The target is an Hsp20/alpha crystallin family protein from unclassified Halobacteriales, possibly a single domain of it. The site spans strands and adjoining loops, where arginines and aspartates lie among small nonpolar residues.

Target sequence: MTDGGAEAVDVHEYDDEIRVVADVPGTSRDRIDVRCDGRAVAIRADRDGPPFVARVDLPAYVDDGSGELQFNNGVLEVTFDRDTDPANIGFH

Starting antibody Fv: VH: EVQLVESGGGLIQPGGSLRLSCAASGLDVDGPWMSWVRQAPGKGLEWVSVIKHNGSTLYADSVKGRFTISRDNSKNTLYLQMNSLRAEDTAVYYCAREYVGLLSWGQGTLVTVSS VL: DIQMTQSPSSLSASVGDRVTITCQASQDIKFYLNWYQQKPGKAPKLLIYDADVLETGVPSRFSGSGSGTDFTFTISSLQPEDIATYYCQQSDSYPLTFGQGTRLEIK

Here is the predicted structure of the unmutated complex.
Amino acid sequence: MTDGGAEAVDVHEYDDEIRVVADVPGTSRDRIDVRCDGRAVAIRADRDGPPFVARVDLPAYVDDGSGELQFNNGVLEVTFDRDTDPANIGFH
Amino acid sequence: EVQLVESGGGLIQPGGSLRLSCAASGLDVDGPWMSWVRQAPGKGLEWVSVIKHNGSTLYADSVKGRFTISRDNSKNTLYLQMNSLRAEDTAVYYCAREYVGLLSWGQGTLVTVSS
Amino acid sequence: DIQMTQSPSSLSASVGDRVTITCQASQDIKFYLNWYQQKPGKAPKLLIYDADVLETGVPSRFSGSGSGTDFTFTISSLQPEDIATYYCQQSDSYPLTFGQGTRLEIK
Repeated sequence: MTDGGAEAVDVHEYDDEIRVVADVPGTSRDRIDVRCDGRAVAIRADRDGPPFVARVDLPAYVDDGSGELQFNNGVLEVTFDRDTDPANIGFH
Repeated sequence: EVQLVESGGGLIQPGGSLRLSCAASGLDVDGPWMSWVRQAPGKGLEWVSVIKHNGSTLYADSVKGRFTISRDNSKNTLYLQMNSLRAEDTAVYYCAREYVGLLSWGQGTLVTVSS
Repeated sequence: DIQMTQSPSSLSASVGDRVTITCQASQDIKFYLNWYQQKPGKAPKLLIYDADVLETGVPSRFSGSGSGTDFTFTISSLQPEDIATYYCQQSDSYPLTFGQGTRLEIK
């Protein structure tokens, strides 16, 4: 059974994007899964020993289909476009 | 402390309509993906519909064309409009936050469709 | 649609027993398999997500394993409060689908 505890994940907020950064040594890009529901990100990376698992709330809404993943030297970086579209505003 | 409270269930004749509500606190209904899941008495769970944060929707084939999921962000409330109800729609209806799994669930509201 | 077949449909066990429930998917769903506990009159509660990740606050006697099409849920030492119906659910694709459930009783 894997531990569901949080690993070190940094979230950086910019005007047009949100960037999630994590150190995930001992894995490869094809063993990393990232899911986003527009306000939260779930990261899983399989590796020798316990998998890396993190669930992170984002400081702003993002376009969940815009995620771009880079993995270099054990560092995972996922970038999402901020969702500034007011499509669900309830004002008239 | 996420809380989801469903309401609007009741007894209705076949062919009738009901609108279910799910009032949310501790989360914004337009933030996460929100789902309806139902459970017929003594039976298992059946996913019904989802509305994603961007407003797109999906439906189970069994309800497509008859049910409409929606939300009102100013009231922080999720809705399920159920039209052309059938006996097989009889169930407890739950709203839930969809994330990695269905993480937060309401208490459910009973819809009974009977002559 | 992805069909989920859960076994057994019901079982009885004694306090302290190891309990195992299996779930088989009709196609490869990788690790996108969740387990829920539902007590009578209550909403389901998520116990395990992504096959083997324990949700916060869930006791360590619960575990999950598997990938692809074959998944297992285990209670290492059954407790009286574990009487419930257990469901597996795939989250690989819509429509989300559940197993038919396993009713667990104490002997």

Every structure and outcome here is computed; nothing is measured. Numbering runs sequentially along each chain. Binder residues are marked VH or VL, and the baseline is the best design so far.

## Round 1: VH 99

Would the VH Y99I variant outcompete the starting design? Yes, it is predicted to, and it becomes the baseline. This CDR-H3 tyrosine lies against target Asp37, Ala40, Ala42 and Arg55 and hydrogen-bonds to the target backbone. Isoleucine gives up those bonds and target Arg55 but packs against Val41, suggesting that nonpolar fit matters more here.

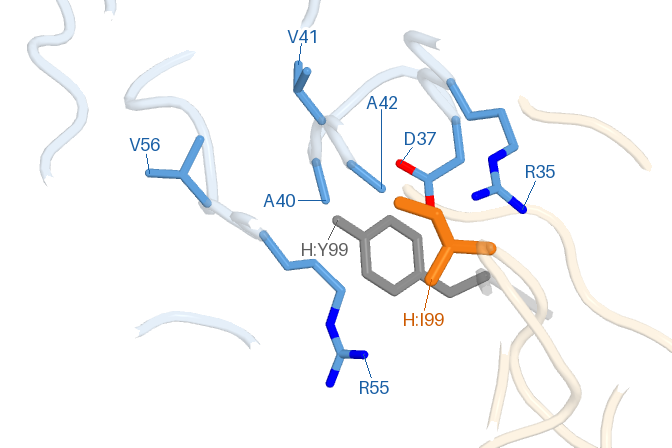
VH Y99I, with the old side chain gray, the new one orange, and target residues including Ala40, Val41 and Ala42 blue. Here and below, any dashes link polar atoms that lie close in one sampled model; the description keeps to bonds found in a majority of the models.

## Round 2: VH 100

True or false: VH V100E binds less tightly than the baseline? True, predicted binding is far weaker. The valine rests against target Arg35, while the glutamate variant has no reliable pose. A negative charge may be unwelcome near target Asp37.

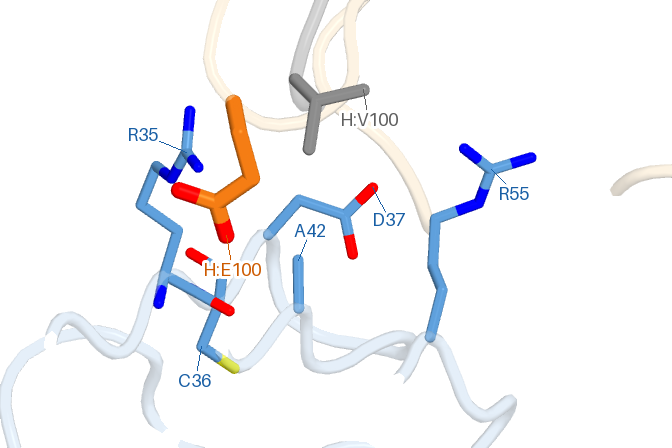
VH V100E, overlaid on the earlier pose, near target Arg35 and Asp37.

## Round 3: VH 30 and 99, VL 31 and 49

Does VH D30Q/I99V with VL F31K/Y49N make the binder stickier? No, it is modelled as much less sticky. In the baseline, VH Asp30 hydrogen-bonds to target Tyr61, and VL Phe31 leans on target Asp33 and Arg44. The variant cannot be placed confidently, and no single substitution can be blamed.

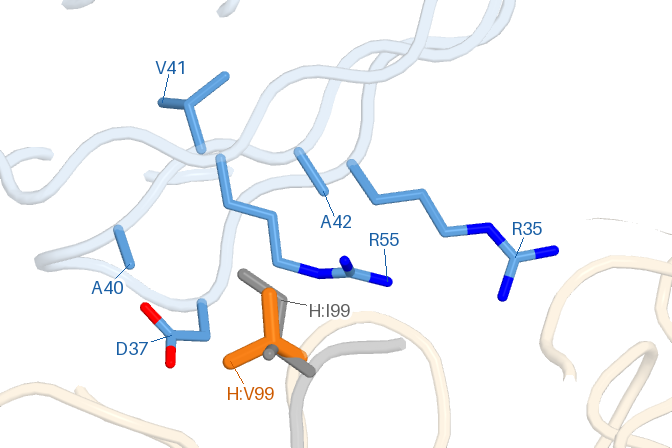
VH I99V beside target Ala40, Val41 and Ala42.

## Round 4: VL 54

Does VL L54Y damage binding? It doesn't; predicted binding is stable. The CDR-L2 leucine has no lasting partner, whereas tyrosine reaches target Met1 and Thr2. Touching the end of the chain apparently adds little, so the baseline keeps leucine.

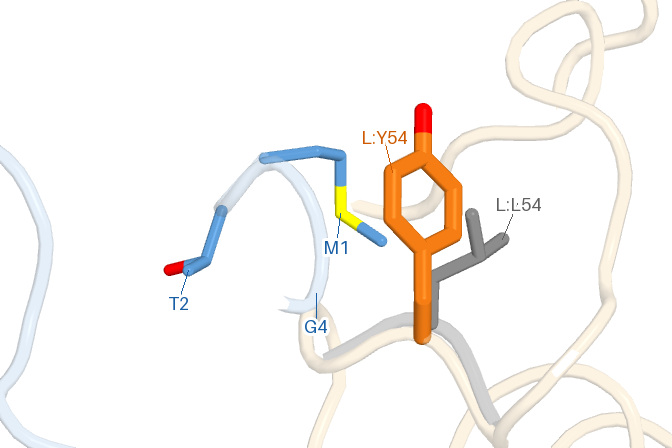
VL L54Y near target Met1 and Thr2.

## Round 5: VH 28, VL 49, 52 and 53

Is the binder worse after VH D28Y with VL Y49R/D52S/V53L? Yes, it is expected to bind far worse. The substitutions remove VH Asp28, which hydrogen-bonds to target Tyr61, and VL Asp52, which forms a salt bridge with target Arg44. Either loss could matter, but the new pose is too uncertain to tell.

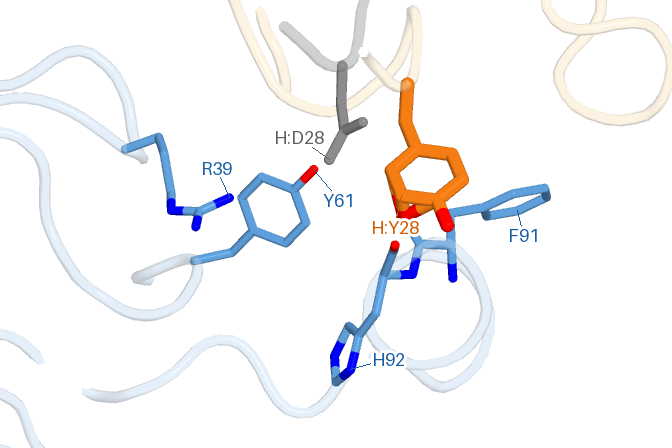
VH D28Y near target Arg39 and Tyr61.

## Round 6: VH 53 and 99, VL 53 and 55

Would VH H53F/I99N with VL V53K/E55H outcompete the baseline? No, it is predicted to lose badly, with no dependable pose. Nonpolar contacts at VH 99 and VL 53 give way to polar side chains, and target Arg55 loses its acidic partner, VL Glu55. Their effects cannot be separated here.

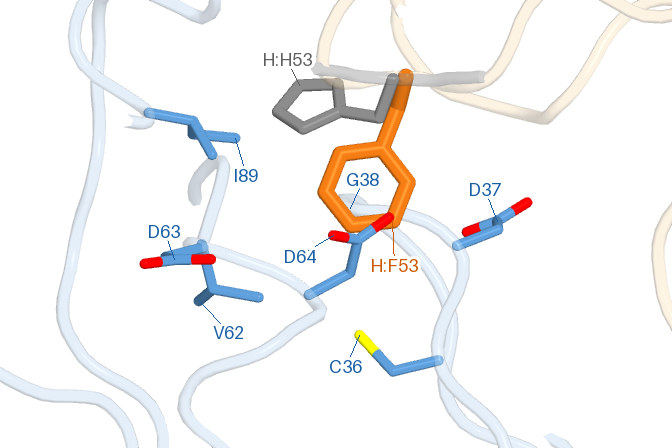
VH H53F, overlaid on the earlier pose, near target Gly38 and Val62.

## Round 7: VH 99

True or false: VH I99N alone loosens binding? True, and by a large predicted margin. Isoleucine covers target Ala40, Val41 and Ala42, a patch that probably suits a small polar amide poorly. No convincing complex emerges, so this substitution could by itself account for round 6.

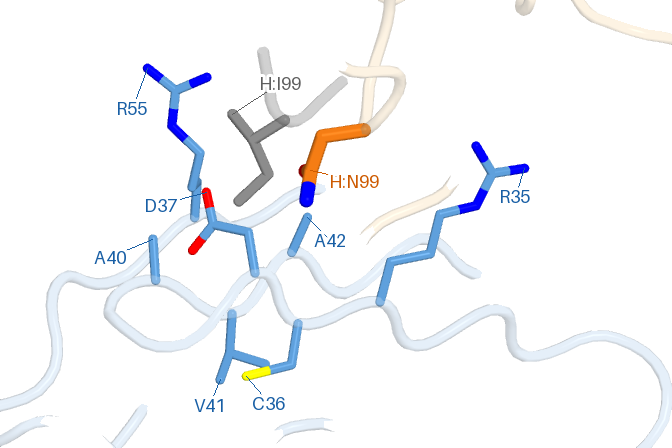
VH I99N beside target Ala40, Val41 and Ala42.

## Round 8: VH 54 and 103, VL 32 and 50

Does VH N54V/L103E with VL Y32E/D50R make the binder stickier? No, it is computed to be far less sticky. VL Asp50 pairs with target Arg35, and VL Tyr32 hydrogen-bonds to target Asp33. Both replacements would face like charges, although without a trustworthy pose repulsion remains an inference.

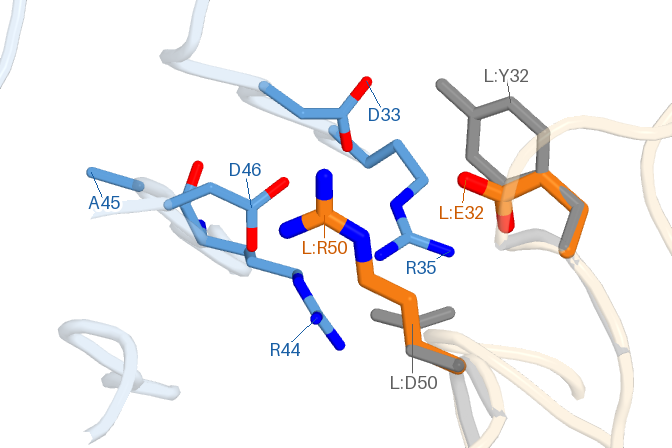
VL Y32E/D50R, overlaid on the earlier pose, near target Asp33, Arg35 and Arg44.

## Round 9: VH 28 and 54, VL 49 and 53

Does VH D28A/N54Y with VL Y49F/V53D damage binding? It does; predicted binding suffers greatly, and the pose is unresolved. Possible causes include losing the hydrogen bond from VH Asp28 to target Tyr61 and putting a charge where VL Val53 meets the target's own Val53.

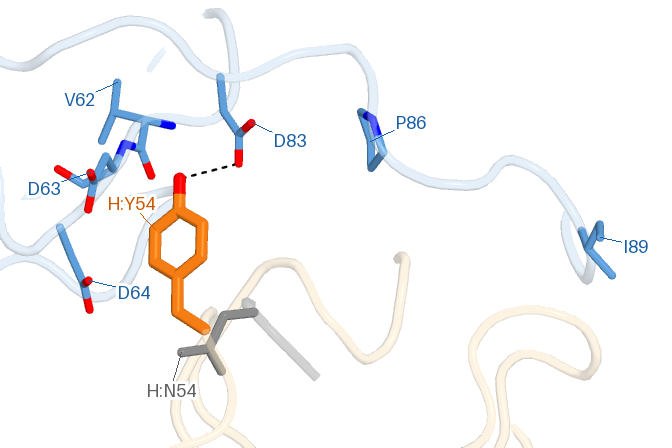
VH N54Y near target Asp63, Asp64 and Asp83.

## Round 10: VL 32

Is the binder worse after VL Y32D? Yes, far worse in the prediction. This CDR-L1 tyrosine hydrogen-bonds to target Asp33 and lies against both it and Arg35. Aspartate removes the ring and probably repels target Asp33, though its contacts cannot be established.

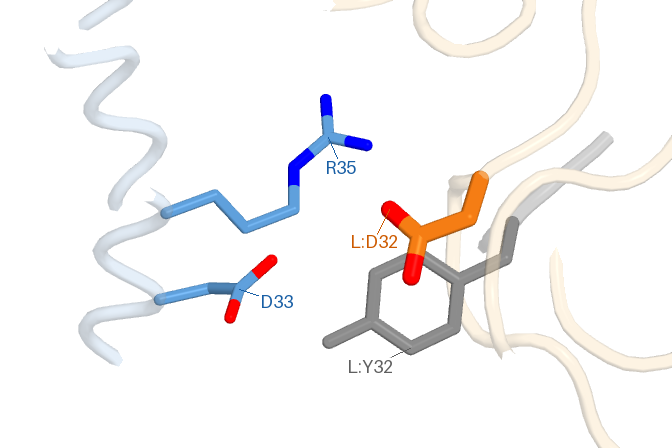
VL Y32D beside target Asp33 and Arg35.

## Round 11: VH 99 and 101, VL 31 and 53

Would VH I99Y/G101F with VL F31R/V53I outcompete the baseline? Yes, by a wide predicted margin, and all four substitutions carry forward.

The pose shifts. VH Tyr99 still touches target Ala40 but now lies along Arg55 and hydrogen-bonds to Asp57, a partner it lacks in the starting design. VH Phe101 meets target Arg35, where glycine offers no steady contact. VL Arg31 adds a salt bridge to target Asp46 despite sitting near the like-charged Arg44, and VL Ile53 stays against target Val53.

Together these changes seem to outweigh losses such as the bridge from VH Arg97 to target Asp37, but none earns the credit alone.

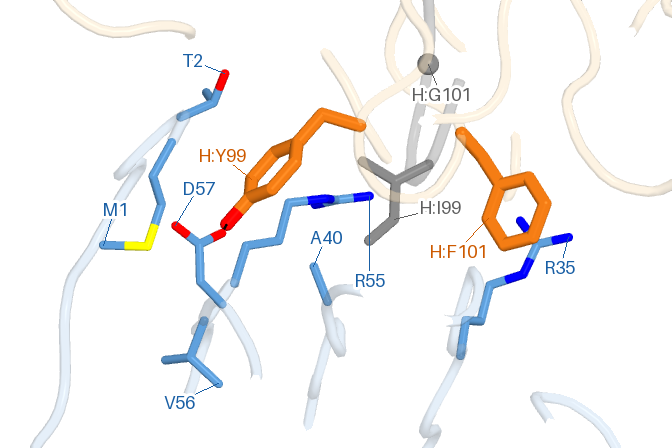
VH I99Y/G101F near target Arg35, Ala40, Arg55 and Asp57.

## Round 12: VH 56

True or false: VH S56N binds less tightly than the baseline? False; predicted binding is roughly equal. Neither residue at this CDR-H2 position consistently reaches the target, and serine stays.

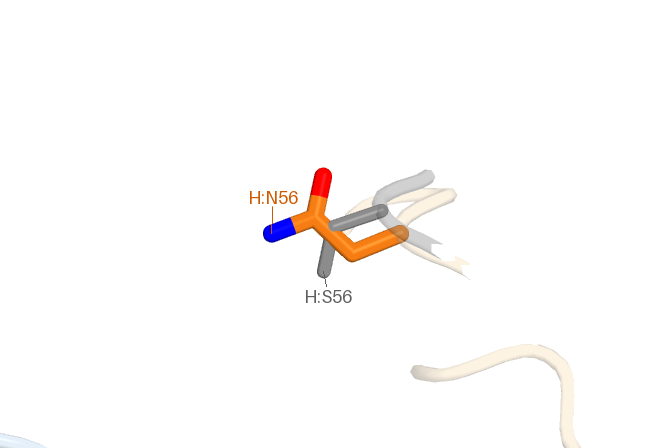
VH S56N, with no target residue close enough to draw.

## Round 13: VH 99

Does VH Y99S make the binder stickier? No, it is modelled as less sticky. Tyrosine spans target Ala40, Arg55 and Asp57, while serine only grazes Asp37 and Ala40. It is probably too short to replace either the packing or the hydrogen bond.

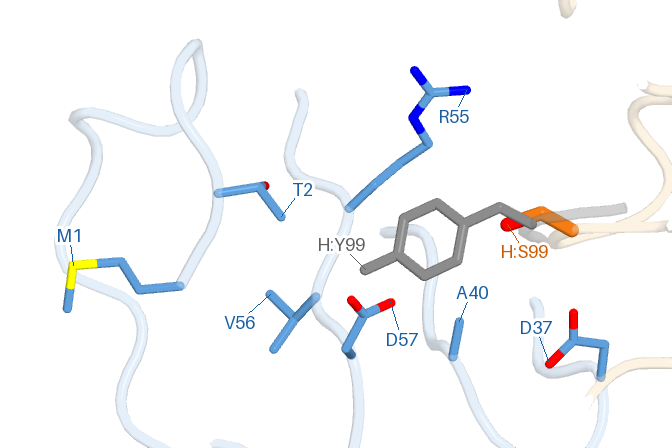
VH Y99S near target Ala40, Arg55 and Asp57.

## Round 14: VH 32 and 102, VL 31 and 91

Does VH P32Q/L102Q with VL R31V/S91E damage binding? It does; computed binding falls sharply, and the pose moves. VL Glu91 gains salt bridges to target Arg35 and Arg55, but VL Val31 loses the one to target Asp46. VH Gln102 keeps contact with target Arg55. Replacing VH Pro32 might reshape CDR-H1, though the contacts do not settle the cause.

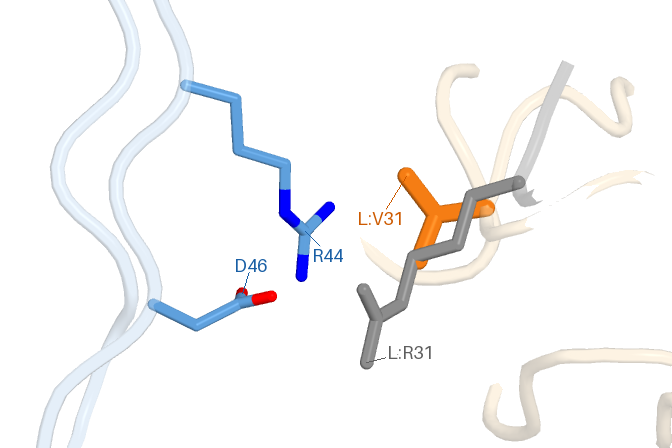
VL R31V beside target Arg44 and Asp46.

## Round 15: VH 31 and 102, VL 91 and 92

Is the binder worse after VH G31V/L102I with VL S91D/D92K? No, it is predicted to bind better and becomes the baseline. In CDR-L3, VL Asp91 keeps serine's backbone hydrogen bond to target Arg35 and adds a salt bridge. VH Ile102 stays on target Arg55, while VH Val31 and VL Lys92 remain peripheral. Elsewhere, VL Lys30 pairs with target Asp33 and VH Phe101 reaches target Asp37. Better charge matching may explain the joint gain.

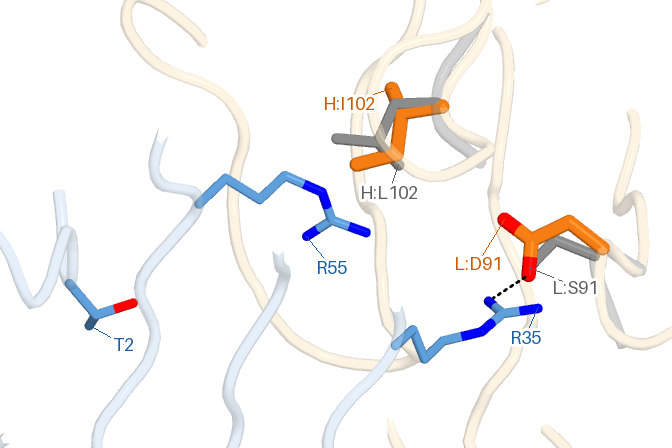
VL S91D and VH L102I near target Arg35 and Arg55.

## Round 16: VH 54, VL 30, 52 and 91

Would VH N54E with VL K30P/D52W/D91K outcompete the baseline? No, it is expected to lose heavily. The VL substitutions remove salt bridges to target Asp33, Arg44 and Arg35, respectively. A bridge gained between VL Glu55 and target Arg55 apparently cannot compensate.

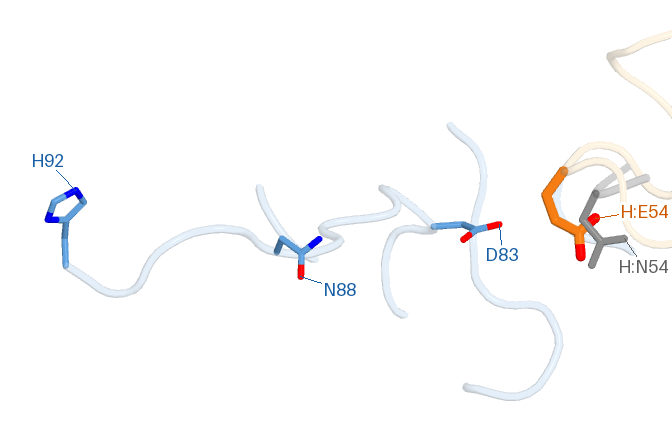
VH N54E near target Asp83, Asn88 and His92.

## Round 17: VH 53 and 102, VL 31 and 91

True or false: VH H53F/I102V with VL R31Y/D91S binds less tightly? True, according to the prediction. The VL substitutions trade salt bridges with target Asp46 and Arg35 for hydrogen bonds to Asp33 and Arg35. VH Phe53 loses histidine's bond to the target Asp37 backbone, and VH Val102 only brushes target Arg55. Any of these may contribute.

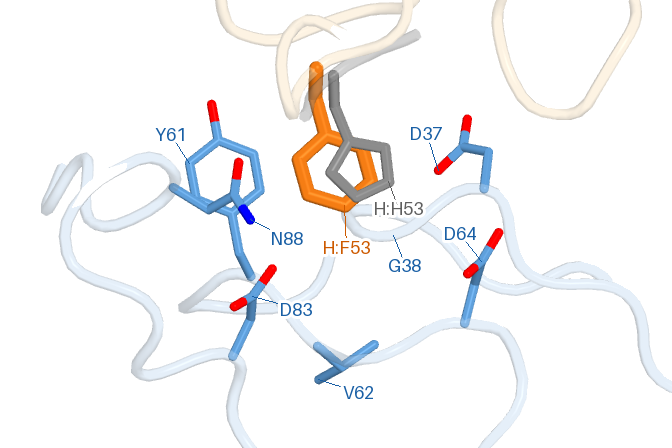
VH H53F near target Asp37, Gly38 and Tyr61.

## Round 18: VL 32

Does VL Y32E make the binder stickier? No, it is predicted to be less sticky. Glutamate gains a salt bridge to target Arg35 but replaces tyrosine's hydrogen bond to Asp33 with a close like charge. As in round 10, an acid seems a poor exchange for the ring.

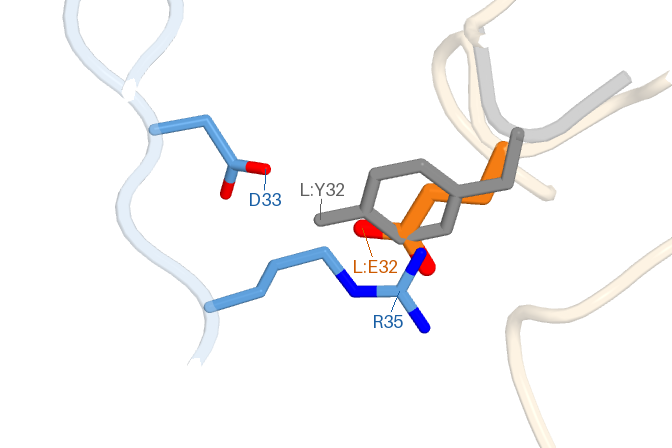
VL Y32E beside target Asp33 and Arg35.

## The final design

The best design comes from round 15 and is predicted to bind far better than the start. It carries VH G31V/G101F/L102I and VL F31R/V53I/S91D/D92K, with VH 99 back at tyrosine.

Final sequence: VH: EVQLVESGGGLIQPGGSLRLSCAASGLDVDVPWMSWVRQAPGKGLEWVSVIKHNGSTLYADSVKGRFTISRDNSKNTLYLQMNSLRAEDTAVYYCAREYVFILSWGQGTLVTVSS VL: DIQMTQSPSSLSASVGDRVTITCQASQDIKRYLNWYQQKPGKAPKLLIYDADILETGVPSRFSGSGSGTDFTFTISSLQPEDIATYYCQQDKSYPLTFGQGTRLEIK

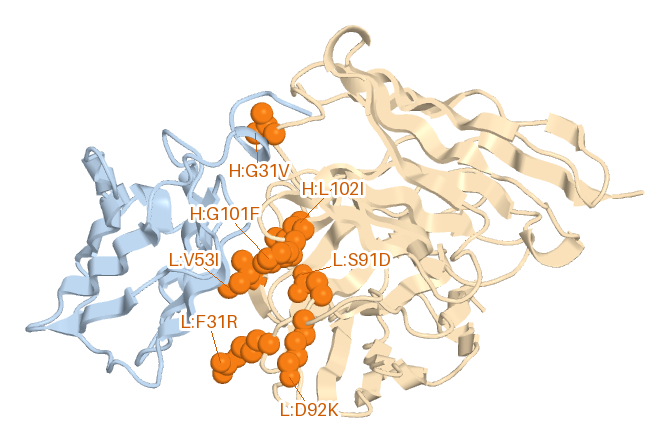
The final complex, with the target pale blue, the binder pale orange and side chains that differ from the start as orange spheres.

## What this target wants

The predictions favor a CDR-H3 that covers the target strands with aromatic and nonpolar side chains. VH 99 does best with substantial packing near target Ala40: isoleucine in the early pose, tyrosine in the later one. VH Val100, Phe101 and Ile102 extend that surface across target Arg35 and Arg55, while VH Trp33 and His53 hydrogen-bond to the target Asp37 backbone.

Around that core, they favor tyrosine at VL 32, a nonpolar residue at VL 53, and complementary charges. VL Asp50, Asp52 and Asp91 pair with target Arg55, Arg44 and Arg35, and VL Lys30 and Arg31 with target Asp33 and Asp46. Support for these pairings and for VL 53 comes only from modelled contacts and grouped substitutions.

The clearest things to avoid come from single substitutions: small polar residues at VH 99, glutamate at VH 100, and either acid at VL 32, even when it offers a new salt bridge.